# Side-chain replacements in an antibody Fv against a bacterial ArsR family transcriptional regulator

Target sequence: MSKEEKIMTLHPQGKAGVNILKRRYDFIKDFFLKIVQEHGTITFEKLGDMAVDQLTESFDGKVLWYIVTVKLDLEVRGIIERIPKTSPHQLRMKN

Starting Fv, with the heavy chain (HC) and light chain (LC) each numbered sequentially: VH: EVQLQQSGAEVVRSGASVKLSCTASGFDIIGAALHWVKQRPEKGLEWIGWIIGDDFTKYVPKFQGKATMTADTSSNTAYLQLSSLTSEDTAVYYCNAQVDVDDDDDEYWGQGTLVTVSA VL: DIVMTQSQKFMSTSVGDRVSITCKASQNIIYDLAWYQQKPGQSPKLMIYSNNTRYTGVPDRFTGSGSGTDFTLTISNMQSEDLADYFCQQRNSDRVTFGAGTKLELK

A model of the two together, with the target as the first chain:
Amino acid sequence: MSKEEKIMTLHPQGKAGVNILKRRYDFIKDFFLKIVQEHGTITFEKLGDMAVDQLTESFDGKVLWYIVTVKLDLEVRGIIERIPKTSPHQLRMKN
Amino acid sequence: EVQLQQSGAEVVRSGASVKLSCTASGFDIIGAALHWVKQRPEKGLEWIGWIIGDDFTKYVPKFQGKATMTADTSSNTAYLQLSSLTSEDTAVYYCNAQVDVDDDDDEYWGQGTLVTVSA
Amino acid sequence: DIVMTQSQKFMSTSVGDRVSITCKASQNIIYDLAWYQQKPGQSPKLMIYSNNTRYTGVPDRFTGSGSGTDFTLTISNMQSEDLADYFCQQRNSDRVTFGAGTKLELK
Repeated sequence: MSKEEKIMTLHPQGKAGVNILKRRYDFIKDFFLKIVQEHGTITFEKLGDMAVDQLTESFDGKVLWYIVTVKLDLEVRGIIERIPKTSPHQLRMKN
Repeated sequence: EVQLQQSGAEVVRSGASVKLSCTASGFDIIGAALHWVKQRPEKGLEWIGWIIGDDFTKYVPKFQGKATMTADTSSNTAYLQLSSLTSEDTAVYYCNAQVDVDDDDDEYWGQGTLVTVSA
Repeated sequence: DIVMTQSQKFMSTSVGDRVSITCKASQNIIYDLAWYQQKPGQSPKLMIYSNNTRYTGVPDRFTGSGSGTDFTLTISNMQSEDLADYFCQQRNSDRVTFGAGTKLELK
């Protein structure tokens, strides 16, 4: 059996990420970016709630863990950003 | 050898704060969801919340404001701070790591830390 | 929150017996009902997850069954080392809850 392709995620401050299935990474990334783009800005808590609600029955992994893991990766890659001094913690696309 | 090593027992005054630690060896806490669980003598287990990385936390409402979870991934250590201690906070506190990378189902428990709150 | 109810707090049993511990959820459990064993002075040990999957190293005399709101942990051919507290846990909401536990005792 051939191995499924994996991706090493990035973690802030140069710390080690995790090596996960690329198909799971891509699925979560696509969902994540769709929601951020549609809202312009969104709290991370609300995005997490939407992911649990929409993905729990269709995604073959633990939704919130992947959401957090991919979020950190996307921030390090400069694709999304945390809006400074927001409470609750808010996210937007980085341009 | 894989383990979660928790800090030693604490005796603290009512109204004070305490900070408990949980250090992983044999795996990186970044690949896990870290849970904290409270157990009082002859009581069941109470889930306090979980932390993923040092960026996402979720607390049971009764522990919001009481408990603060943090993690330092560079030292592979998770922390639980309990504030405004009362006799109701006297308990054993466990850390638990559920390794969530892909299809990994590994789970590890710390040995527990007894916190005793004195008047 | 999903309330997990273990209706029997204590169960008397003998070595060699077949024992069934029940757990009832206040809502359907879609993905992950777990069972834990805890002996005095020890951390909980995961026995069953995903409703009916034995954790690594758990003897096959332990069986998880049930779905929806009604779940059972069955111990066939009970052994003296199986005397412990047993807790169910739901793990598939964004919050985790435990049953109050069932303690197995010798008759």

None of these binders was made or assayed; all structures and binding effects are predictions.

## HC D102G/D103L

Versus the starting baseline, HC D102G/D103L was predicted to bind worse. Both CDR-H3 aspartates had formed salt bridges with target R24, and HC D102 had also paired with target K6 and hydrogen-bonded to Y66 and the L21 backbone. The variant could not be placed reliably, but removing acids beside basic residues was a plausible cost.

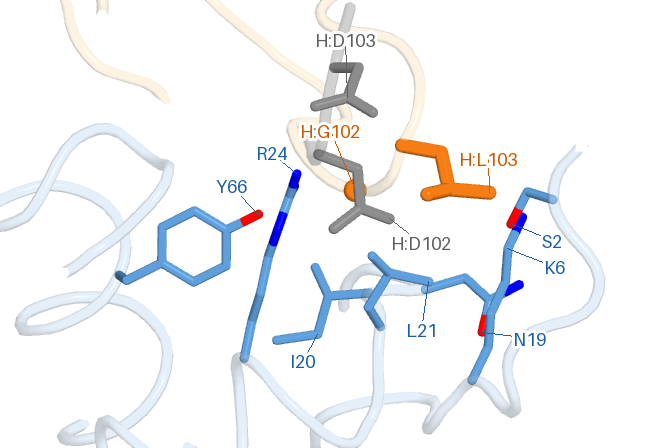
HC D102G/D103L near target K6, L21, R24 and Y66, with old side chains gray, new ones orange and target residues blue. Throughout, dashed lines are the polar contacts of just the one model drawn; the text follows the consensus of the predictions, so the two can differ.

## HC I30W/Q98Y

As for HC I30W/Q98Y, the binder ended up with weaker predicted binding. HC I30 in CDR-H1 had rested against target H11, while HC Q98 in CDR-H3 had only grazed target K62. No dependable pose emerged, leaving it unclear whether either larger ring would fit.

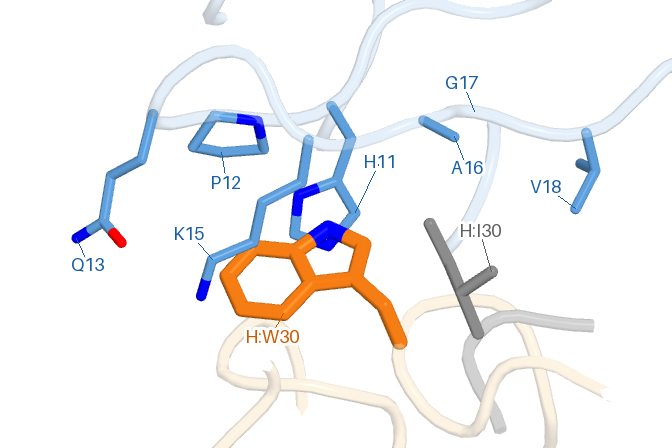
HC I30W overlaid on the baseline pose, near target H11, K15 and V18.

## HC G53M/F56Y

What HC G53M/F56Y produced was much tighter predicted binding, and it became the baseline. In CDR-H2, HC G53 had made no lasting contact, whereas methionine packed against target V68, T69 and L72 and hydrogen-bonded through its backbone to H11. HC Y56 kept the phenylalanine's contacts with target F44 and V68 and added L64.

Fuller coverage of this largely nonpolar helical surface probably outweighed a lost hydrogen bond from framework HC T73 to target K15, although neither replacement could be credited alone.

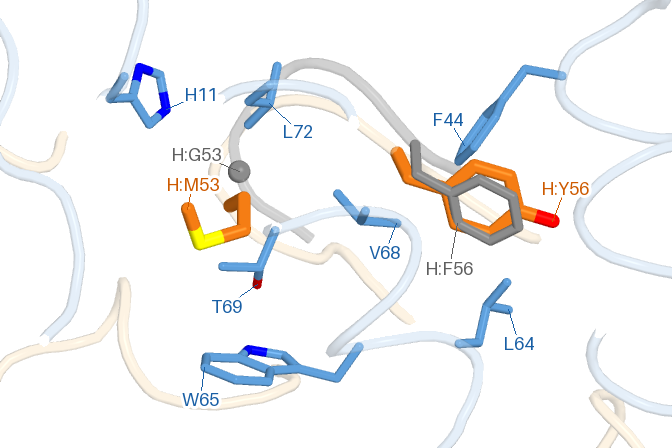
HC G53M/F56Y with target H11, F44, L64, V68, T69 and L72.

## HC D54P/Y56L

Against the new baseline, HC D54P/Y56L was computed to bind far worse. HC D54 had formed a salt bridge with target K15, and HC Y56 had covered target F44, L64 and V68. The variant had no trustworthy pose; losing the charge, losing the ring or constraining CDR-H2 with proline could each have contributed.

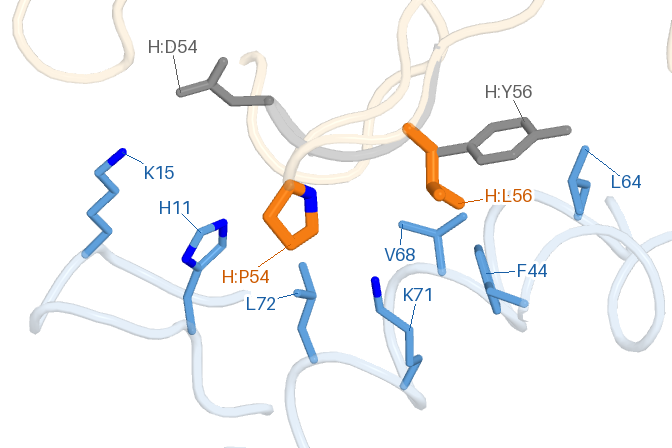
HC D54P/Y56L overlaid on the baseline pose, near target K15, F44, L64 and V68.

## LC Y31S

With LC Y31S, the binder ended up binding worse in the model. The CDR-L1 tyrosine had leaned on target T56, which serine scarcely reached. Keeping a hydroxyl apparently could not make up for the ring's reach and surface.

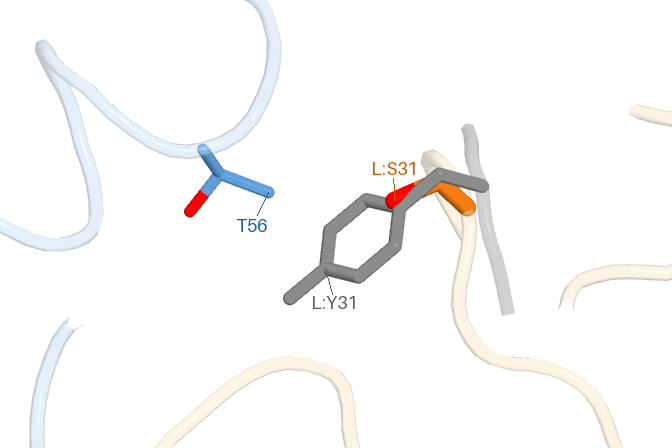
LC Y31S beside target T56.

## HC D100E

HC D100E produced tighter predicted binding and was carried forward. Both acids at this CDR-H3 position lay against target K62 and W65, but glutamate gave up the K62 salt bridge and gained a hydrogen bond from its backbone to target Y66. Target W65 also acquired a backbone hydrogen bond from HC A32 and packing from HC M53. The extra methylene may have let the loops settle more favorably around that tryptophan.

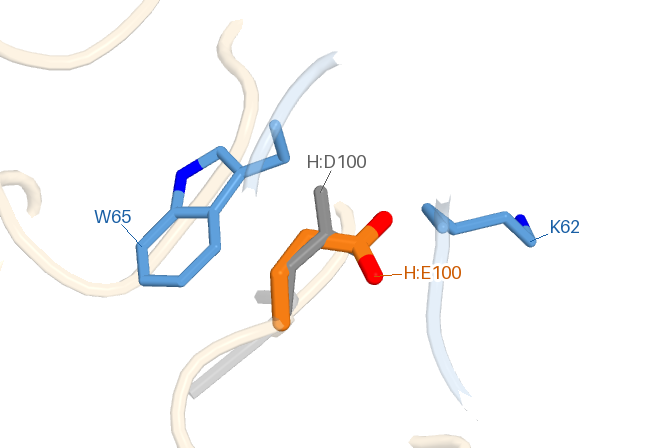
HC D100E with target K62 and W65.

## HC I52V/D102G

Versus the baseline, HC I52V/D102G was expected to bind far worse. In CDR-H2, valine retained the isoleucine's contacts with target W65 and V68. HC D102 by then only brushed target R24 and Y66, and glycine still brushed R24. The HC A32 hydrogen bond to target W65 vanished, while LC D94 gained contact with target L64. These modest shifts did not explain so large a loss.

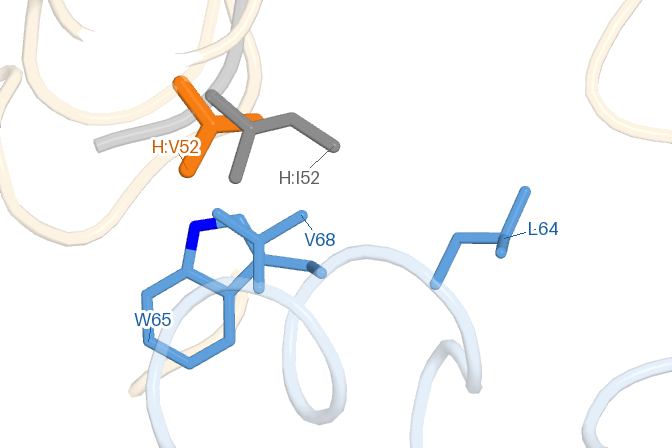
HC I52V with target L64, W65 and V68.

## LC N92Y/V96Y

As for LC N92Y/V96Y, the binder ended up with better predicted binding, and both replacements joined the baseline. Neither CDR-L3 position had engaged the target steadily. Now LC Y92 packed against target V52 and hydrogen-bonded to D53, while LC Y96 did both with target K62. That lysine also gained a backbone hydrogen bond from LC R91. Tyrosine seemed suited to this mixed surface, offering a ring for packing and a hydroxyl for charged partners.

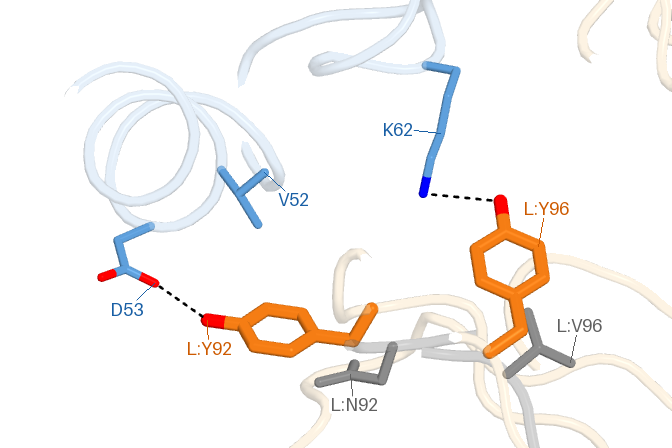
LC N92Y/V96Y with target V52, D53 and K62.

## HC Y56E and LC Y92F

What HC Y56E with LC Y92F produced was far weaker predicted binding, without a reliable pose. The first put a charge where a ring had met target F44, L64 and V68; the second removed the hydroxyl that had bonded to target D53. Burying a carboxylate is generally costly, but this design alone could not separate the two effects.

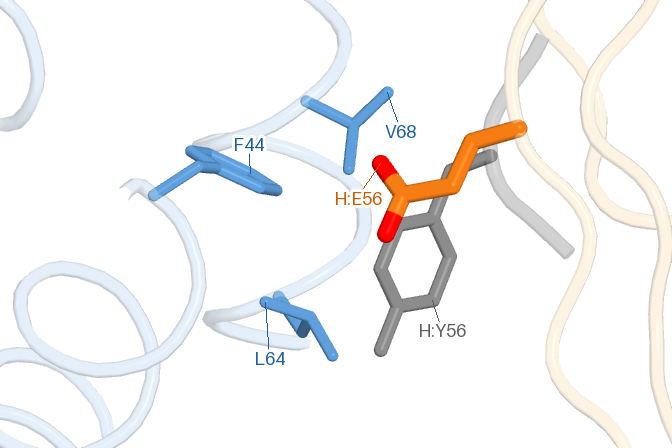
HC Y56E overlaid on the baseline pose, near target F44, L64 and V68.

## HC G31L

Compared with the baseline, HC G31L was modelled as binding far worse. The CDR-H1 glycine had hardly met target V18 and W65. Leucine packed against V18, and HC I52 reached target L64, but the HC M53 hydrogen bond to target H11, the HC D54 salt bridge to target K15 and the HC W50 contact with target K62 disappeared. The added bulk probably displaced neighboring CDR-H2.

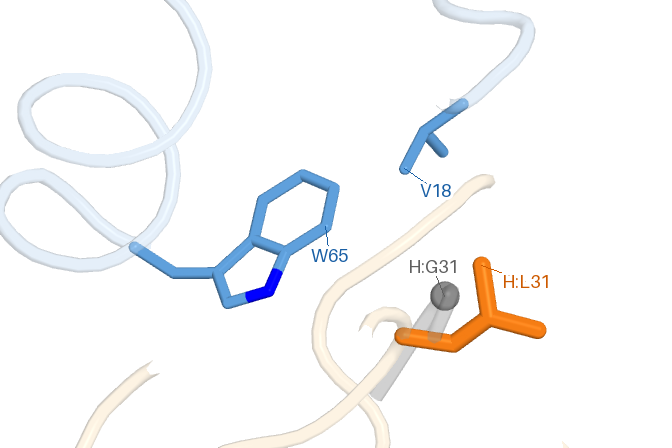
HC G31L with target V18 and W65.

## HC I30M and LC Y92E

With HC I30M and LC Y92E, the binder ended up with lower predicted affinity. Methionine extended the isoleucine's packing from target V18 to H11 and G17, and its backbone bonded to target W65. Glutamate, however, lost the tyrosine's hold on target V52 and D53, perhaps repelled by the latter. Despite some new packing elsewhere, the polar links from CDR-H2 to target H11 and K15 were lost again.

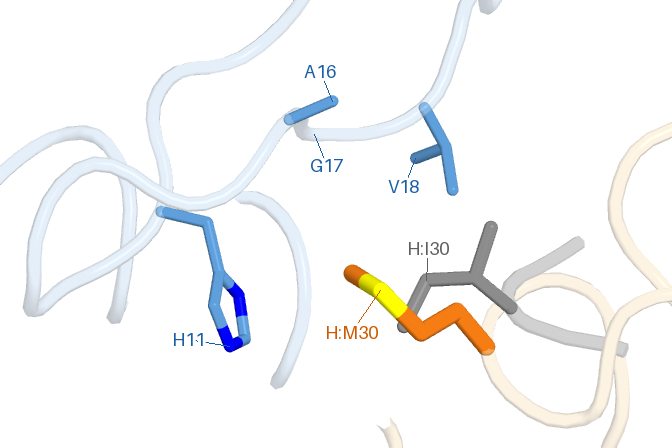
HC I30M with target H11, G17 and V18.

## HC W50I/E100L

HC W50I/E100L produced much weaker computed binding. HC W50 in CDR-H2 had spanned target K62 and L64, whereas isoleucine found no stable contact. HC L100 still lay against target K62 and W65 but lacked the backbone bond to Y66. Polar links to target H11, K15 and K62 also went, and gains at HC I30 and I52 apparently fell short of compensating.

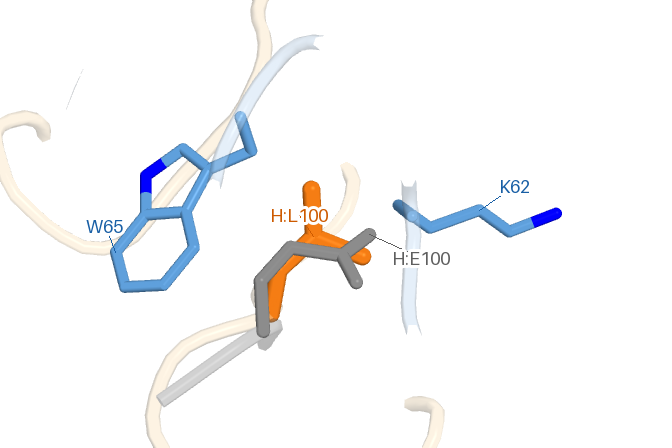
HC E100L with target K62 and W65.

## HC W50Y

Versus the baseline, HC W50Y was predicted to bind worse. Tyrosine kept the contact with target L64 but not K62. CDR-L3 also lost packing against target V52 and K62, along with the LC R91 hydrogen bond, suggesting that the larger indole helped support the light chain's fit.

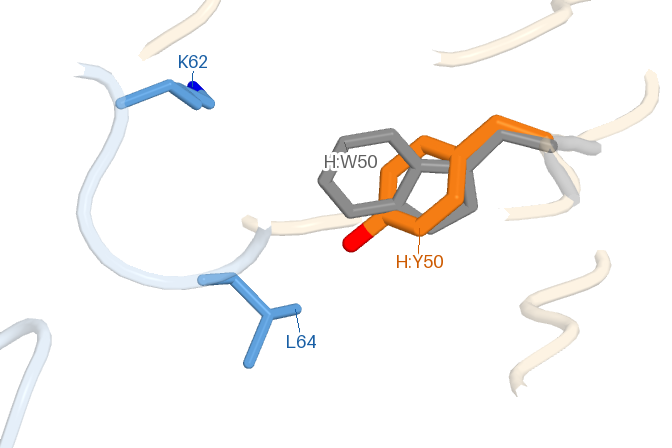
HC W50Y with target K62 and L64.

## HC Y56F and LC Y96S

As for HC Y56F with LC Y96S, the binder ended up binding worse in the prediction. Phenylalanine held target L64 and V68 but released F44, and serine lost both packing and hydrogen bonding with target K62. HC I30 gained contacts, while the polar links to target H11 and K15 and the packing against target V52 dropped out. Either replacement could have been responsible.

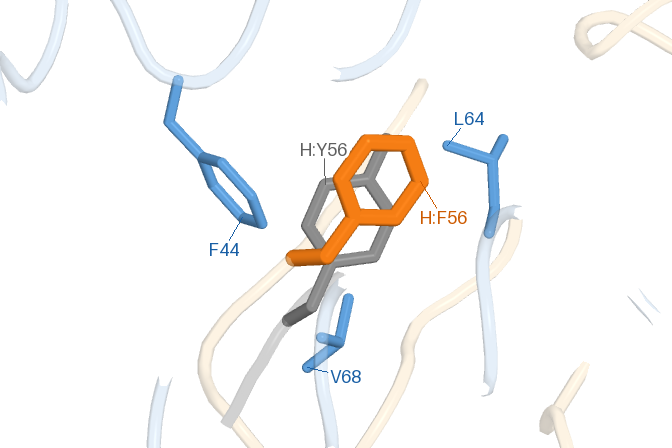
HC Y56F with target F44, L64 and V68.

## HC Y56M

What HC Y56M produced was weaker predicted binding. Methionine touched target F44, L64 and V68 just as tyrosine had, yet HC D55 shifted from target L72 to V68, and the polar links to target H11 and K15 broke. A rigid ring may have positioned CDR-H2 better than a flexible chain.

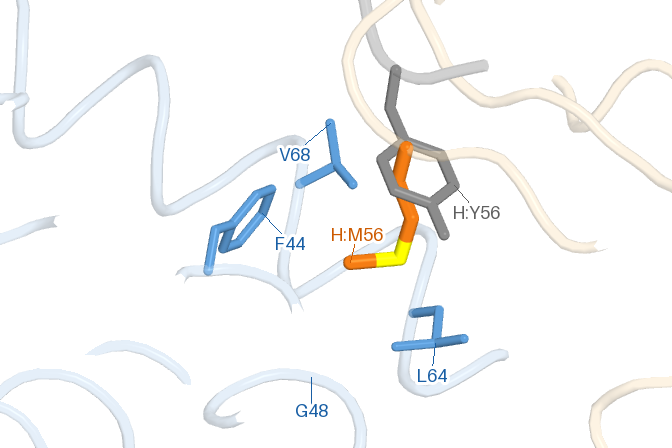
HC Y56M with target F44, G48, L64 and V68.

## LC Y92F

Versus the baseline, LC Y92F was predicted to bind about equally well, and tyrosine was retained. Phenylalanine lost the hydrogen bond to target D53 and only skimmed V52, so those contacts appeared to matter little. This also pointed to HC Y56E as the likely source of the loss when the two were combined.

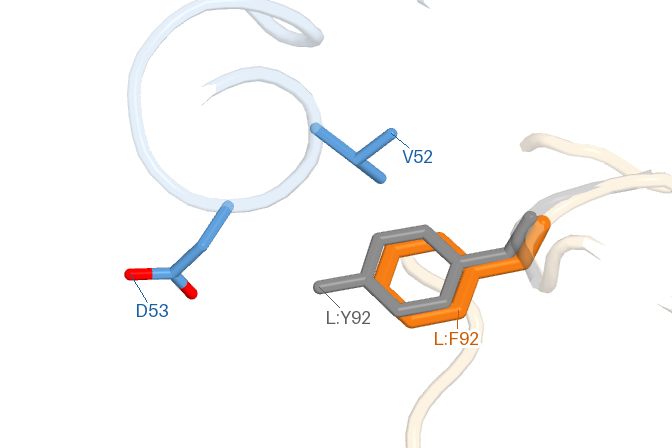
LC Y92F with target V52 and D53.

## HC D54E

With HC D54E, the binder ended up with far weaker predicted binding. The salt bridge to target K15 survived, but HC M53 lost its hydrogen bond to target H11, HC D55 left target L72, and HC Y56 left target L64. Keeping the bridge with a longer side chain probably pushed the loop out of place.

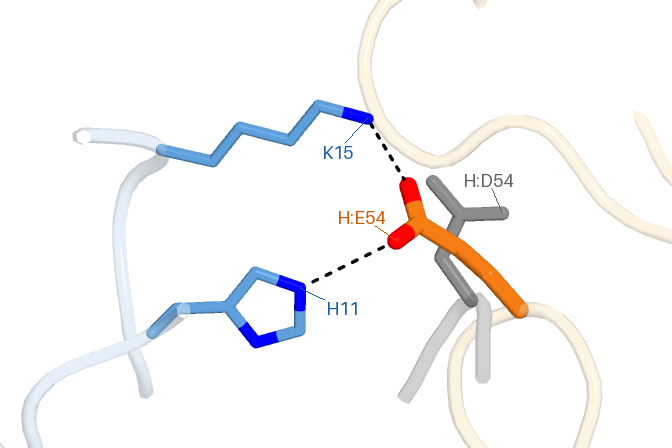
HC D54E with target H11 and K15.

## LC D94W

LC D94W produced tighter predicted binding and was kept. The CDR-L3 aspartate had sat near the like-charged target D49. Tryptophan instead packed against target F44, E45, G48, L64 and V68 and hydrogen-bonded to the E45 backbone. HC Y56 and K58 gained contacts with target E45, while HC Y56 released target L64 and HC W50 released target K62. Relief of repulsion and added nonpolar burial probably both helped.

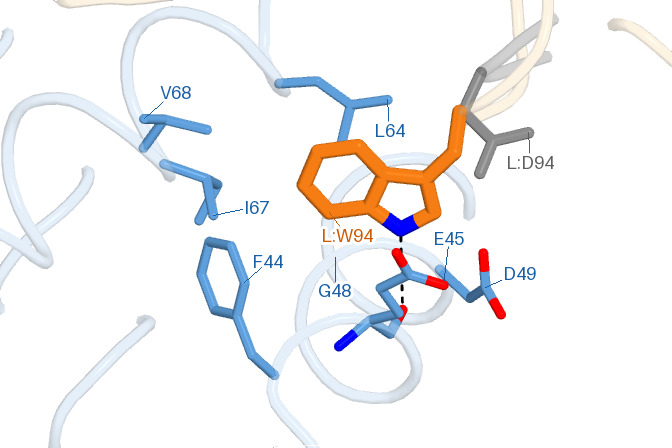
LC D94W with target F44, E45, G48, D49, L64 and V68.

## The resulting Fv

The best design combined HC G53M/F56Y/D100E with LC N92Y/D94W/V96Y. It had a confidently modelled interface and was predicted to bind far better than the starting Fv.

Final sequence: VH: EVQLQQSGAEVVRSGASVKLSCTASGFDIIGAALHWVKQRPEKGLEWIGWIIMDDYTKYVPKFQGKATMTADTSSNTAYLQLSSLTSEDTAVYYCNAQVEVDDDDDEYWGQGTLVTVSA VL: DIVMTQSQKFMSTSVGDRVSITCKASQNIIYDLAWYQQKPGQSPKLMIYSNNTRYTGVPDRFTGSGSGTDFTLTISNMQSEDLADYFCQQRYSWRYTFGAGTKLELK

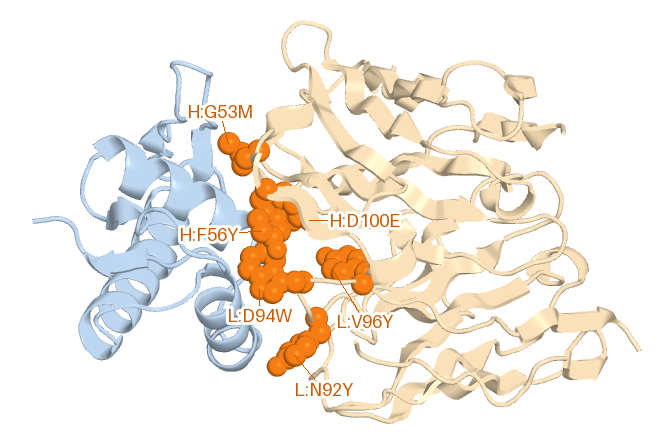
The final complex, with the target pale blue, the binder pale orange and side chains that differ from the start as orange spheres.

## What the predictions favored

The predictions favored large nonpolar or aromatic side chains over target F44, L64, V68 and L72, supplied by HC W50, M53 and Y56 and LC W94. Around target K62 and W65, they favored glutamate over aspartate at HC 100, and probably tyrosine at LC 96, although that replacement was never isolated. Tyrosine outperformed serine at LC 31, beside target T56, while LC 92 accepted either tyrosine or phenylalanine.

Small residues were preferred at HC G31 and D54, apparently preserving the CDR-H2 links to target H11 and K15. The predictions argued against enlarging either, shrinking HC W50, removing the ring at HC 56, or placing acids against the nonpolar patch or near target D49 and D53. Both designs containing HC D102G also fared worse, though each carried a second replacement.